# A nanobody against a putative Rhizobium quinol monooxygenase

An isoleucine on a surface helix marks this site on the target, a putative quinol monooxygenase from an unclassified Rhizobium. Nothing was measured at the bench: every structure and outcome here was computed.

Target sequence: MLMVTGTVRLMDGDATAFAADLDSLASAARGRPGNLFFSAEVHDGDVAGFCVVELWRDQPSLSGHLAARDTADFIKRWGEKMIADIRKYDVVNERMLIDRQD

Starting nanobody: QVQLQESGGGLVQAGESLRLSCAASGGTSSLTAMGWFRQAPGKEREFVASIIIDIGVTYAMDFVKGRFTISRDNSKNTLYLQMNSLKPEDTAVYYCAAQPRFRLGLNASIYDYWGQGTQVTVSS

Backbone model:
């Protein structure tokens, strides 16, 4: 299971259009095979900056998302105007926030 | 320290093909992505195409889509740009670039390693 998290910031251009396109990509990603979670939310006080959190079943699922046409179109439109610092983590042992013994 | 060396540039006529090569050496096992940029006289350096090394996913700009193909030989640590149906407006210095830590984007600033460039000149 893979967690992908980090930040994306638009350095130049229409921040409203960027946010709308990112929201559309997030919605499409949630319907994609192997996506378990996808959130892209405005960073507090920064209309052009976003925190991204994604959870993917496996590497083929994440690679499929990165290769998808809508992802490529987003990168083509915004890629020269944005800076993304996003990292991938292998995650294991998912459990409830509070460990309870009953 | 990664070192990048481009080759395969030259003078060709419009409609002809060239294949650019970029040999990578020096710690190349840590690279996550490689790409091609170009700079025409009097213009800013612009993104052409890139590849994410481990998964083979590629990105390319529309102005070269269908004419240029990026590929990589993992065994030789060599990046290629196959350039078909060349036009005079493709005339530029072509640069190979590489990232040790992957950042998503097309901006030249996210690439840490650069070659010295190879000249491609397309005559009408």
């Amino acid at each position: 299971m893979l967690m992908v998290t980090g930040t994306v910031r638009l350095m130049d251009g229409d921040a409203t259009a960027f946010a709308a396109d990112l929201d559309s990509l997030a919605s499409a990603a949630r319907g994609r095979p192997g996506n378990l979670f996808f959130s892209a939310e405005v960073h507090d006080g920064d209309v052009a900056g976003f925190c991204v959190v994604e959870l993917w079943r496996d590497q083929p699922s994440l690679s499929g998302h990165l290769a998808a046409r809508d992802t490529a179109d987003f990168i083509k439109r915004w890629g020269e105007k944005m800076i993304a610092d996003i990292r991938k983590y292998d995650v294991v042992n998912e459990r409830m926030l509070i460990d309870r013994q009953d | 320290q990664v070192q990048l060396q481009e080759s395969g540039g030259g003078l060709v006529q419009a409609g002809e093909s060239l294949r650019l090569s970029c040999a990578a050496s020096g710690g190349t096992s840590s690279l996550t992505a490689m790409g091609w940029f170009r700079q025409a006289p009097g213009k800013e350096r612009e993104f052409v195409a890139s590849i994410i090394i481990d998964i083979g996913v590629t990105y390319a700009m529309d102005f070269v889509k269908g004419r240029f193909t990026i590929s990589r030989d993992n065994s030789k640590n060599t990046l290629y740009l196959q350039m078909n149906s060349l036009k005079p407006e493709d005339t530029a210095v072509y640069y190979c670039a590489a990232q040790p830590r992957f950042r998503l984007g097309l901006n030249a600033s996210i690439y840490d390693y650069w070659g010295q460039g190879t000249q491609v000149t397309v005559s009408s």

Numbering is sequential along each chain, with no antibody scheme applied. The isoleucine, target Ile75, initially lay against the binder's Tyr59 from CDR2 and Leu104 and Leu106 from CDR3. Nearby, framework Asp62 formed a salt bridge with target Lys76. This nanobody served as the first lead.

## Design 1: N107G

The binder's Asn107, in CDR3, only grazed target Gly79 and Glu80. Predicted binding by the N107G variant trailed that of the current lead. No reliable pose emerged, but glycine may have loosened the loop beside Leu106.

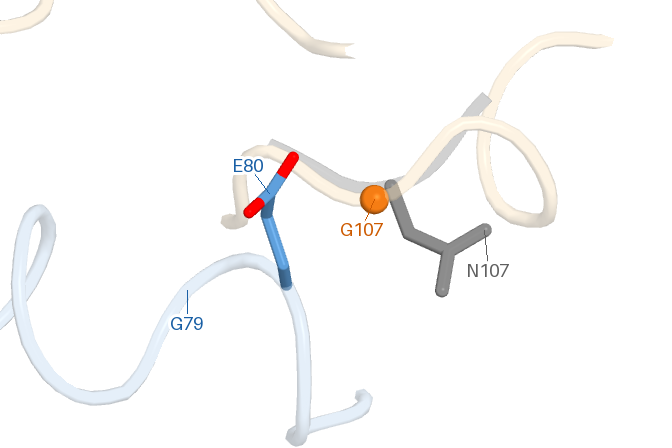
N107G near target Gly79 and Glu80, with the old side chain gray, the new residue orange and the target blue. Only one of the repeated predictions is pictured each time, with dashes for its possible hydrogen bonds; only those that persist from model to model count as bonds in the text.

## Design 2: L104I/G105Q/L106H

In CDR3, both leucines rested on target Ile75. Leu106 also met target Gly79, with a hydrogen bond between their backbones, and Gly105 brushed the same glycine. The replacements appeared detrimental to modelled binding. The binder could not be placed with confidence, perhaps because polar histidine suited this hydrophobic patch poorly, though any of the three could have contributed.

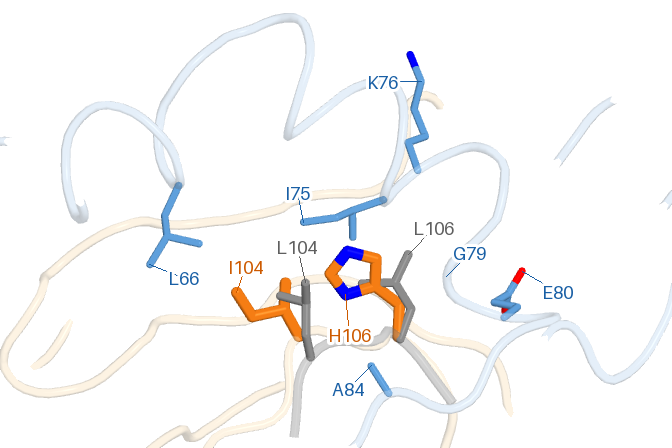
L104I and L106H near target Ile75, Lys76 and Gly79.

## Design 3: Y59N/L104V/N107T

Binder Tyr59 hydrogen-bonded to the target's Leu66 backbone and lay against Ala72 and Ile75. Leu104 shared that isoleucine, while Asn107 skimmed target Gly79 and Glu80. The prediction marked this as probably a far worse binder than the current lead. Its pose was uncertain, but shortening residues 59 and 104 would plausibly uncover Ile75.

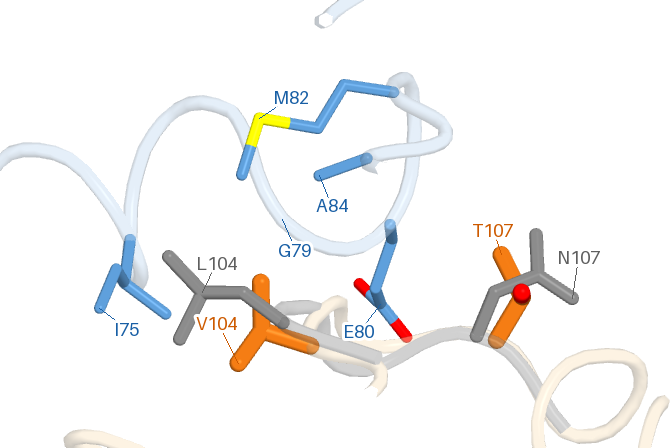
L104V and N107T near target Ile75, Gly79 and Glu80.

## Design 4: Y59K/F102E/L104F

Tyr59 and Leu104 both contacted target Ile75, whereas CDR3's Phe102 scarcely reached target Ile86. The computed result was much weaker binding than the current lead's. No dependable contacts remained to inspect; trading two aromatic rings for charges may have been costly beside nonpolar surface.

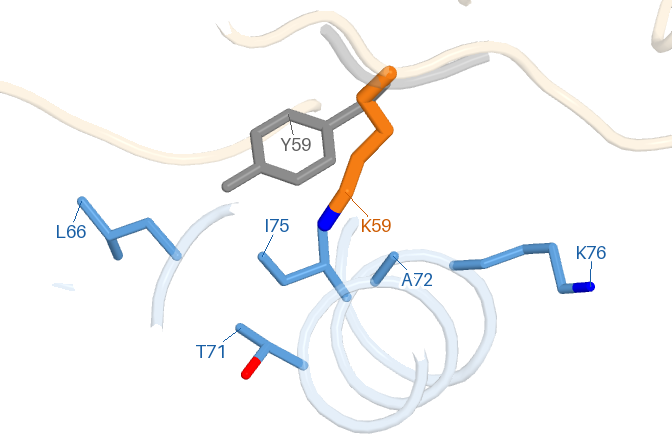
Y59K near target Leu66, Ala72 and Ile75.

## Design 5: V57P/F102Y/G105R

Val57 in CDR2 sat against target Ala67, while Phe102 and Gly105 lightly touched target Ile86 and Gly79, respectively. These replacements were predicted to render the nanobody far less potent at binding. With no settled pose, I could only suspect that proline distorted CDR2 or that arginine lacked room.

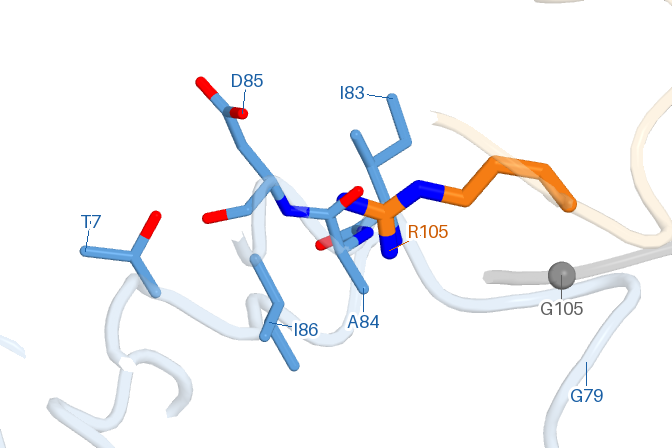
G105R near target Gly79, Ile83, Ala84 and Asp85.

## Design 6: L106F/S109K

Binder Leu106 covered target Ile75 and Gly79, while Ser109, further along CDR3, had no lasting contact. The variant was expected to associate less readily than the current lead. Its placement was unreliable, so the contacts offered no explanation.

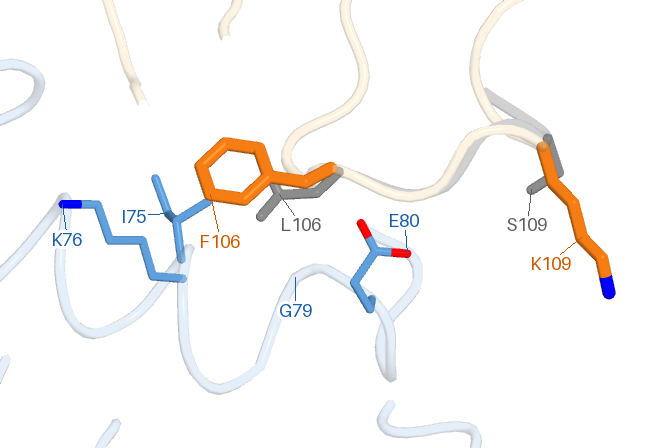
L106F/S109K with target Ile75, Lys76, Gly79 and Glu80.

## Design 7: R103M/L104W

In CDR3, Arg103 just reached target Ala84, and Leu104 leaned on target Ile75. Modelled binding fell behind that of the current lead. No clear pose resulted; tryptophan may have been too bulky, although the lost arginine could also have mattered.

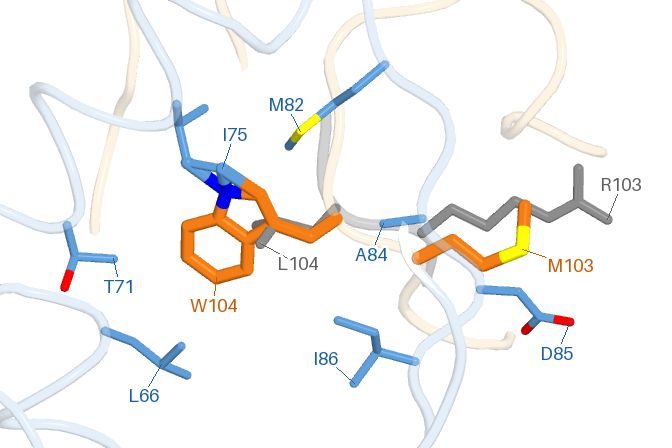
R103M/L104W near target Ile75, Met82, Ala84 and Asp85.

## Design 8: F102V/L106I

Binder Phe102 was marginal, near target Ile86, but Leu106 supplied both packing and the backbone bond to target Gly79. The pair appeared severely detrimental to predicted binding, leaving no trustworthy pose. Both new side chains branch at the beta carbon, which might have strained the loop.

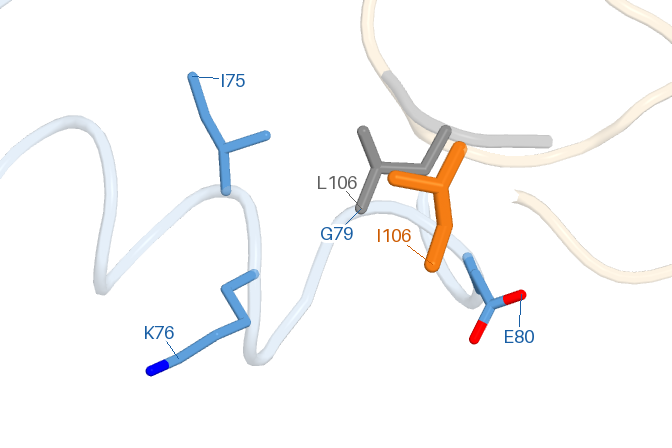
L106I near target Ile75, Lys76, Gly79 and Glu80.

## Design 9: V57N/Y59M/R103F

Val57 touched target Ala67, Tyr59 spanned target Leu66, Ala72 and Ile75, and Arg103 grazed target Ala84. By prediction, this was probably a much poorer binder than the current lead. The pose was unresolved, but methionine lacks tyrosine's ring and hydroxyl, and asparagine would make a nonpolar contact polar, either of which might have hurt.

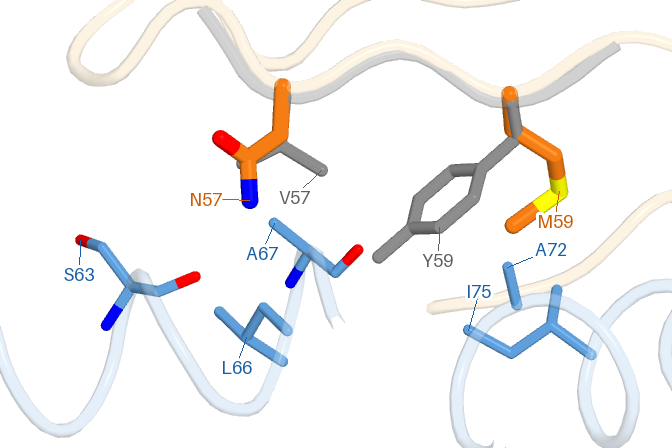
V57N and Y59M near target Leu66, Ala67, Ala72 and Ile75.

## Design 10: L106F/N107G/S109K

This combined the replacements of designs 1 and 6. Leu106 lay on target Ile75 and Gly79, Asn107 brushed target Gly79 and Glu80, and Ser109 had no steady partner. The computation gave tighter binding, and all three were carried forward in the current lead.

The pose shifted. Phe106 settled against target Ile75 and Lys76, and both it and Gly107 hydrogen-bonded through their backbones to target Glu80. Binder Val57 and Tyr59 gained packing against target Leu66, although Asp62 lost its salt bridge to target Lys76. Since each part had fared worse separately, I inferred cooperation: perhaps glycine's flexibility let the loop seat the larger ring.

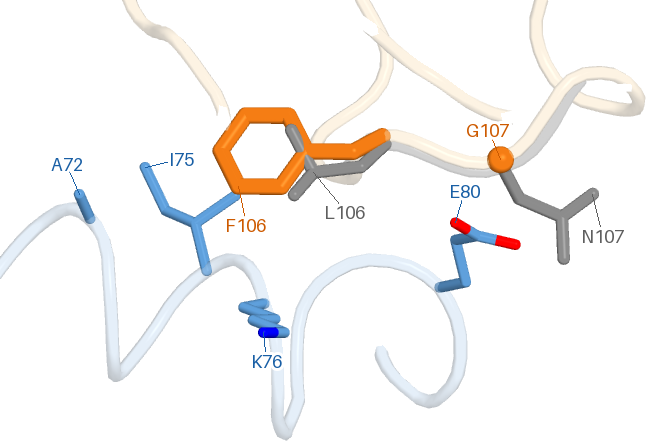
L106F and N107G near target Ala72, Ile75, Lys76 and Glu80.

## Design 11: L104Q/F106L/G107V

Leu104 now contacted target Ile75 and Gly79, while Phe106 and Gly107 held target Glu80 through their backbones. The replacements were predicted to make binding far less potent than the current lead's. No convincing pose formed; they plausibly undid the ring and glycine pairing while bringing a polar amide to Ile75.

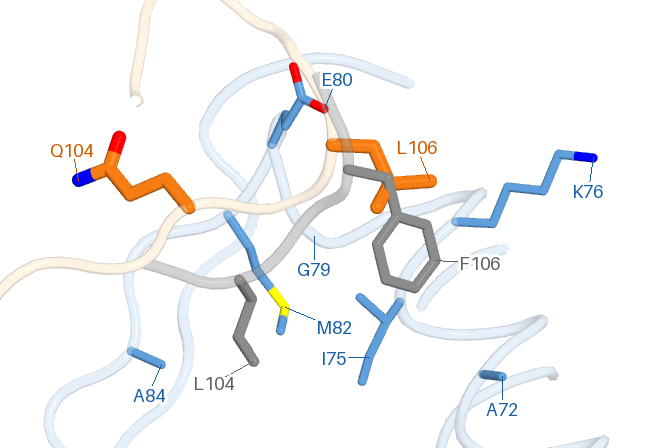
L104Q and F106L near target Ile75, Lys76, Gly79 and Glu80.

## Design 12: F106L/I110Y

Phe106 lay across target Ile75 and Lys76, and CDR3's Ile110 rested on target Glu80. The variant was modelled as associating much less readily than the current lead. Without a firm pose, reduced packing at 106 and crowding at 110 were both possible causes.

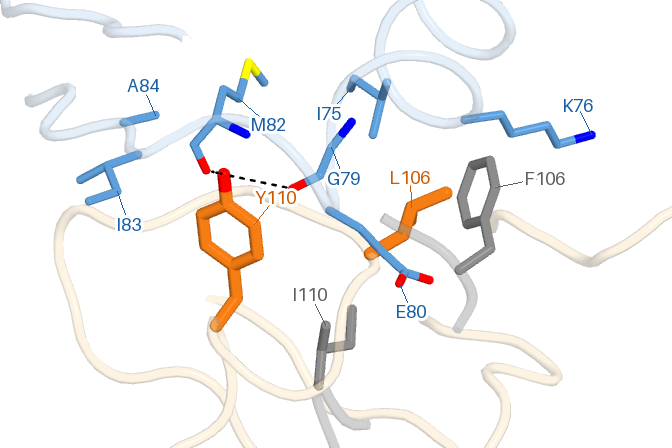
F106L/I110Y near target Ile75, Lys76, Glu80 and Ile83.

## Design 13: I55Y/V57I

In CDR2, Ile55 skimmed target Gln59, Ser63, Leu66 and Lys88, while Val57 pressed against target Ser63, Leu66 and Ala67. Predicted binding fell far short of the current lead's. The placement was doubtful, but enlarging two nearby side chains may have overfilled this edge.

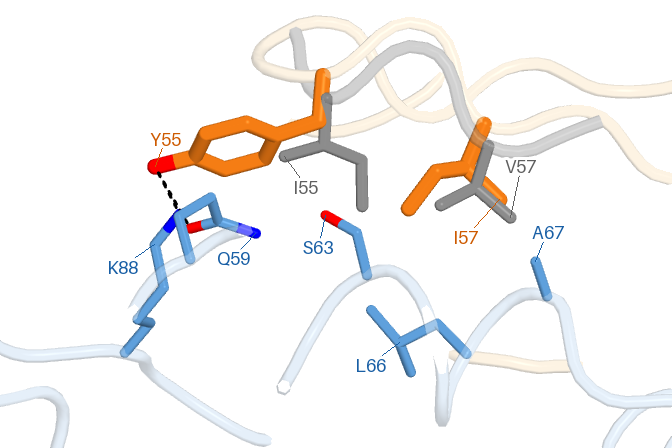
I55Y/V57I near target Gln59, Ser63, Leu66 and Ala67.

## Design 14: P100K

Pro100, early in CDR3, made no persistent target contact. P100K appeared beneficial to computed binding and joined the current lead. Lys100 made no persistent contact either, so the interface did not explain the gain. Releasing proline's backbone constraint or adding positive charge may have helped indirectly.

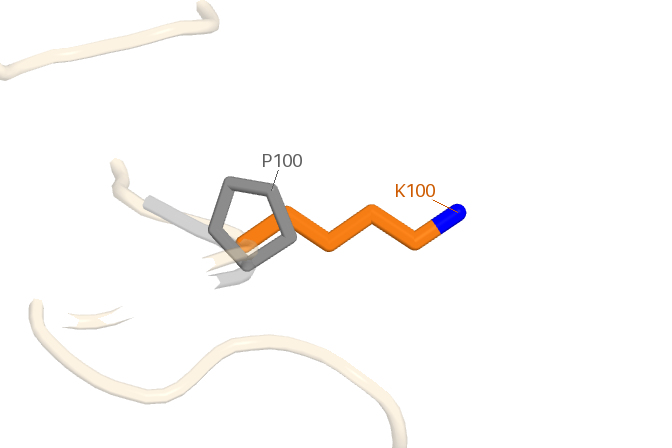
P100K, with no target residue close enough to be drawn.

## Design 15: V57I/G107P

Val57 contacted target Ser63, Leu66 and Ala67, and Gly107's backbone bonded to target Glu80. The prediction was for a probably better binder than the current lead, and both replacements were kept.

The pose moved again. Ile57 retained target Leu66 and Ala67, and Pro107 nestled against target Glu80 and Ile83. Binder Met61 reached target Glu80, Arg101 formed a salt bridge with target Asp85, and Asp62 switched its bridge from target Arg69 back to Lys76. Tyr59 gave up its hydrogen bond and its contact with target Ala72. Proline may have stiffened CDR3 in a useful shape, though neither replacement was tested alone. V57I had also appeared in design 13, which cast suspicion on I55Y there.

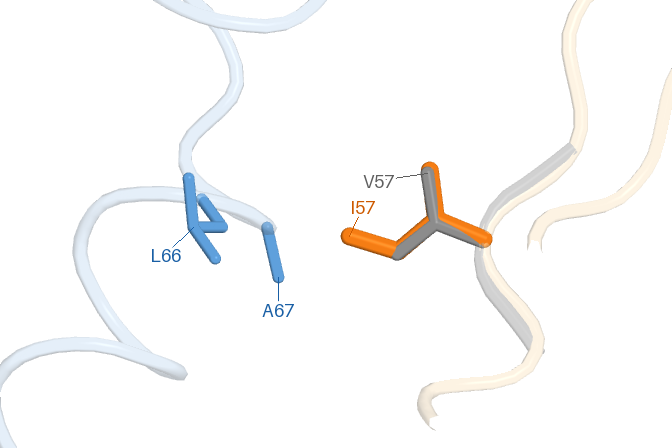
V57I beside target Leu66 and Ala67.

## Design 16: F106W/P107S/I110V

Phe106 now spanned target Ile75, Lys76, Gly79 and Glu80, while Pro107 and Ile110 shared target Ile83. Computed binding was much weaker than the current lead's. No pose was secure; tryptophan may have been oversized, or serine and valine may have covered Ile83 less well.

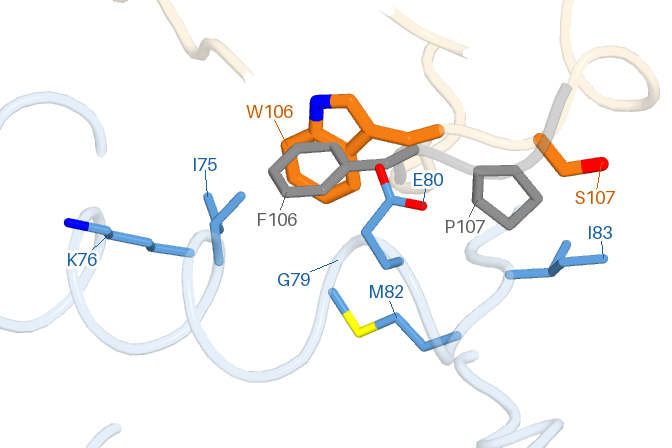
F106W and P107S near target Ile75, Gly79, Glu80 and Ile83.

## Design 17: Y59L/L104P/F106M

All three original residues touched target Ile75, and Leu104 and Phe106 made backbone-to-backbone hydrogen bonds with target Ala84 and Gly79, respectively. The replacements rendered the nanobody far less potent in predicted binding. Its position was indeterminate, but losing two rings, along with the backbone NH at 104, could have disrupted both packing and hydrogen bonding.

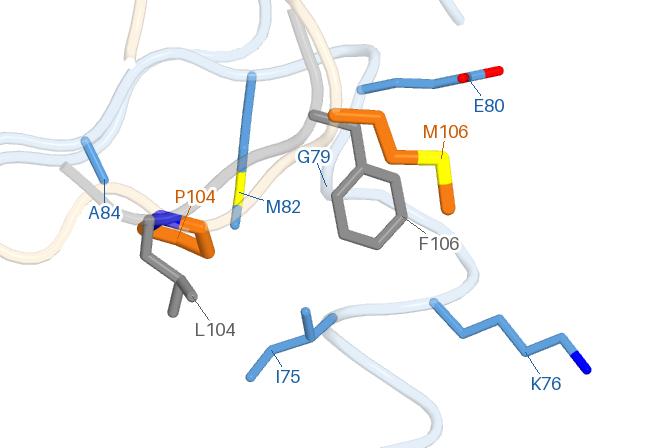
L104P and F106M near target Ile75, Gly79 and Ala84.

## Design 18: G105H/P107R

Gly105 lightly touched target Gly79 and Met82, and Pro107 sat on target Glu80 and Ile83. The variant was expected to associate far less readily than the current lead. No credible pose showed arginine pairing with Glu80, and this stretch of CDR3 may have had little room for large side chains.

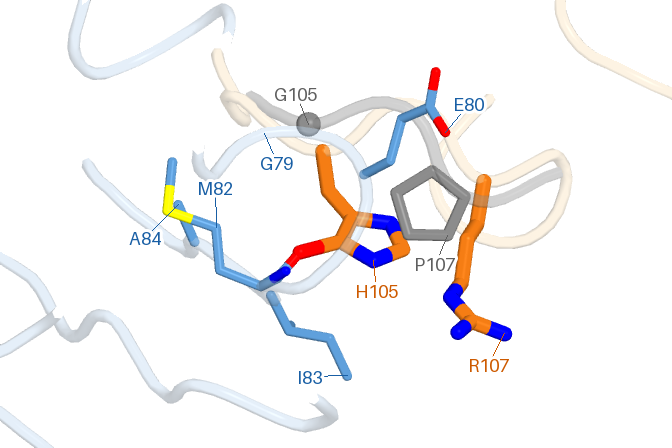
G105H/P107R near target Gly79, Glu80, Met82 and Ile83.

## Design 19: I57L/L104P/P107L

Ile57 met target Leu66 and Ala67, Leu104 engaged target Ile75 and Ala84, and Pro107 adjoined target Glu80 and Ile83. The calculation suggested a far worse binder than the current lead, with no well-defined pose. As in design 17, proline at 104 might have broken the backbone bond, but its effect was never isolated.

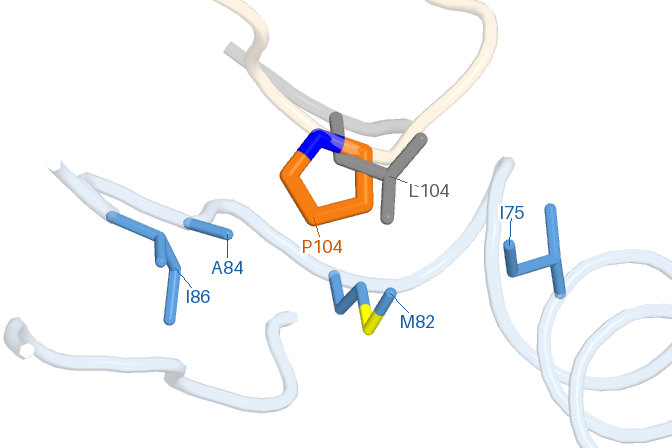
L104P near target Ile75, Met82, Ala84 and Ile86.

## The final design

Design 15 was the best overall. It carried V57I/P100K/L106F/N107P/S109K relative to the start and was predicted to bind far better, with a confidently modelled interface.

Final sequence: QVQLQESGGGLVQAGESLRLSCAASGGTSSLTAMGWFRQAPGKEREFVASIIIDIGITYAMDFVKGRFTISRDNSKNTLYLQMNSLKPEDTAVYYCAAQKRFRLGFPAKIYDYWGQGTQVTVSS

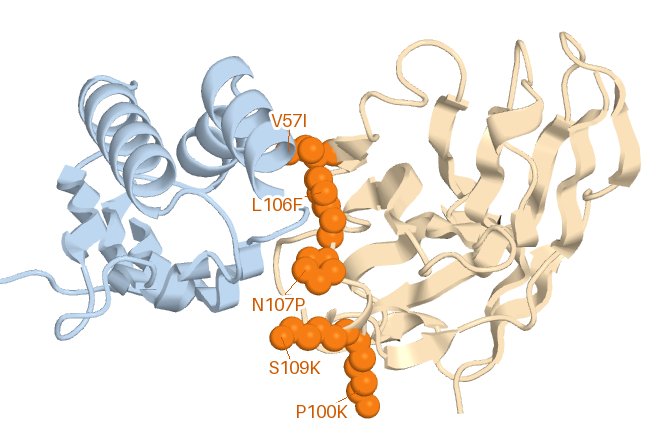
The whole final complex, with the target pale blue, the binder pale orange and side chains that differ from the start as orange spheres.

## What this target wants

The predictions favored hydrophobic cover for target Ile75, supplied by binder Tyr59, Leu104 and Phe106, with backbone hydrogen bonds from 104 and 106 to target Ala84 and Gly79. On one flank, aliphatic Ile55 and Ile57 met target Leu66; on the other, Pro107 and Ile110 met target Ile83, joined by Arg103 and Lys109. Binder Asp62 and Arg101 complemented the charges of target Lys76 and Asp85.

Loop shape seemed to matter too. Phenylalanine at 106 was favored only alongside glycine or proline at 107, and lysine outperformed proline at 100 without steady contact. The predictions disfavored every design that replaced Tyr59, Phe102, Arg103, Leu104 or Gly105, as well as those with tyrosine at 55 or 110 or tryptophan at 106. Those replacements always came in combinations, so they are risks to avoid rather than individually established faults.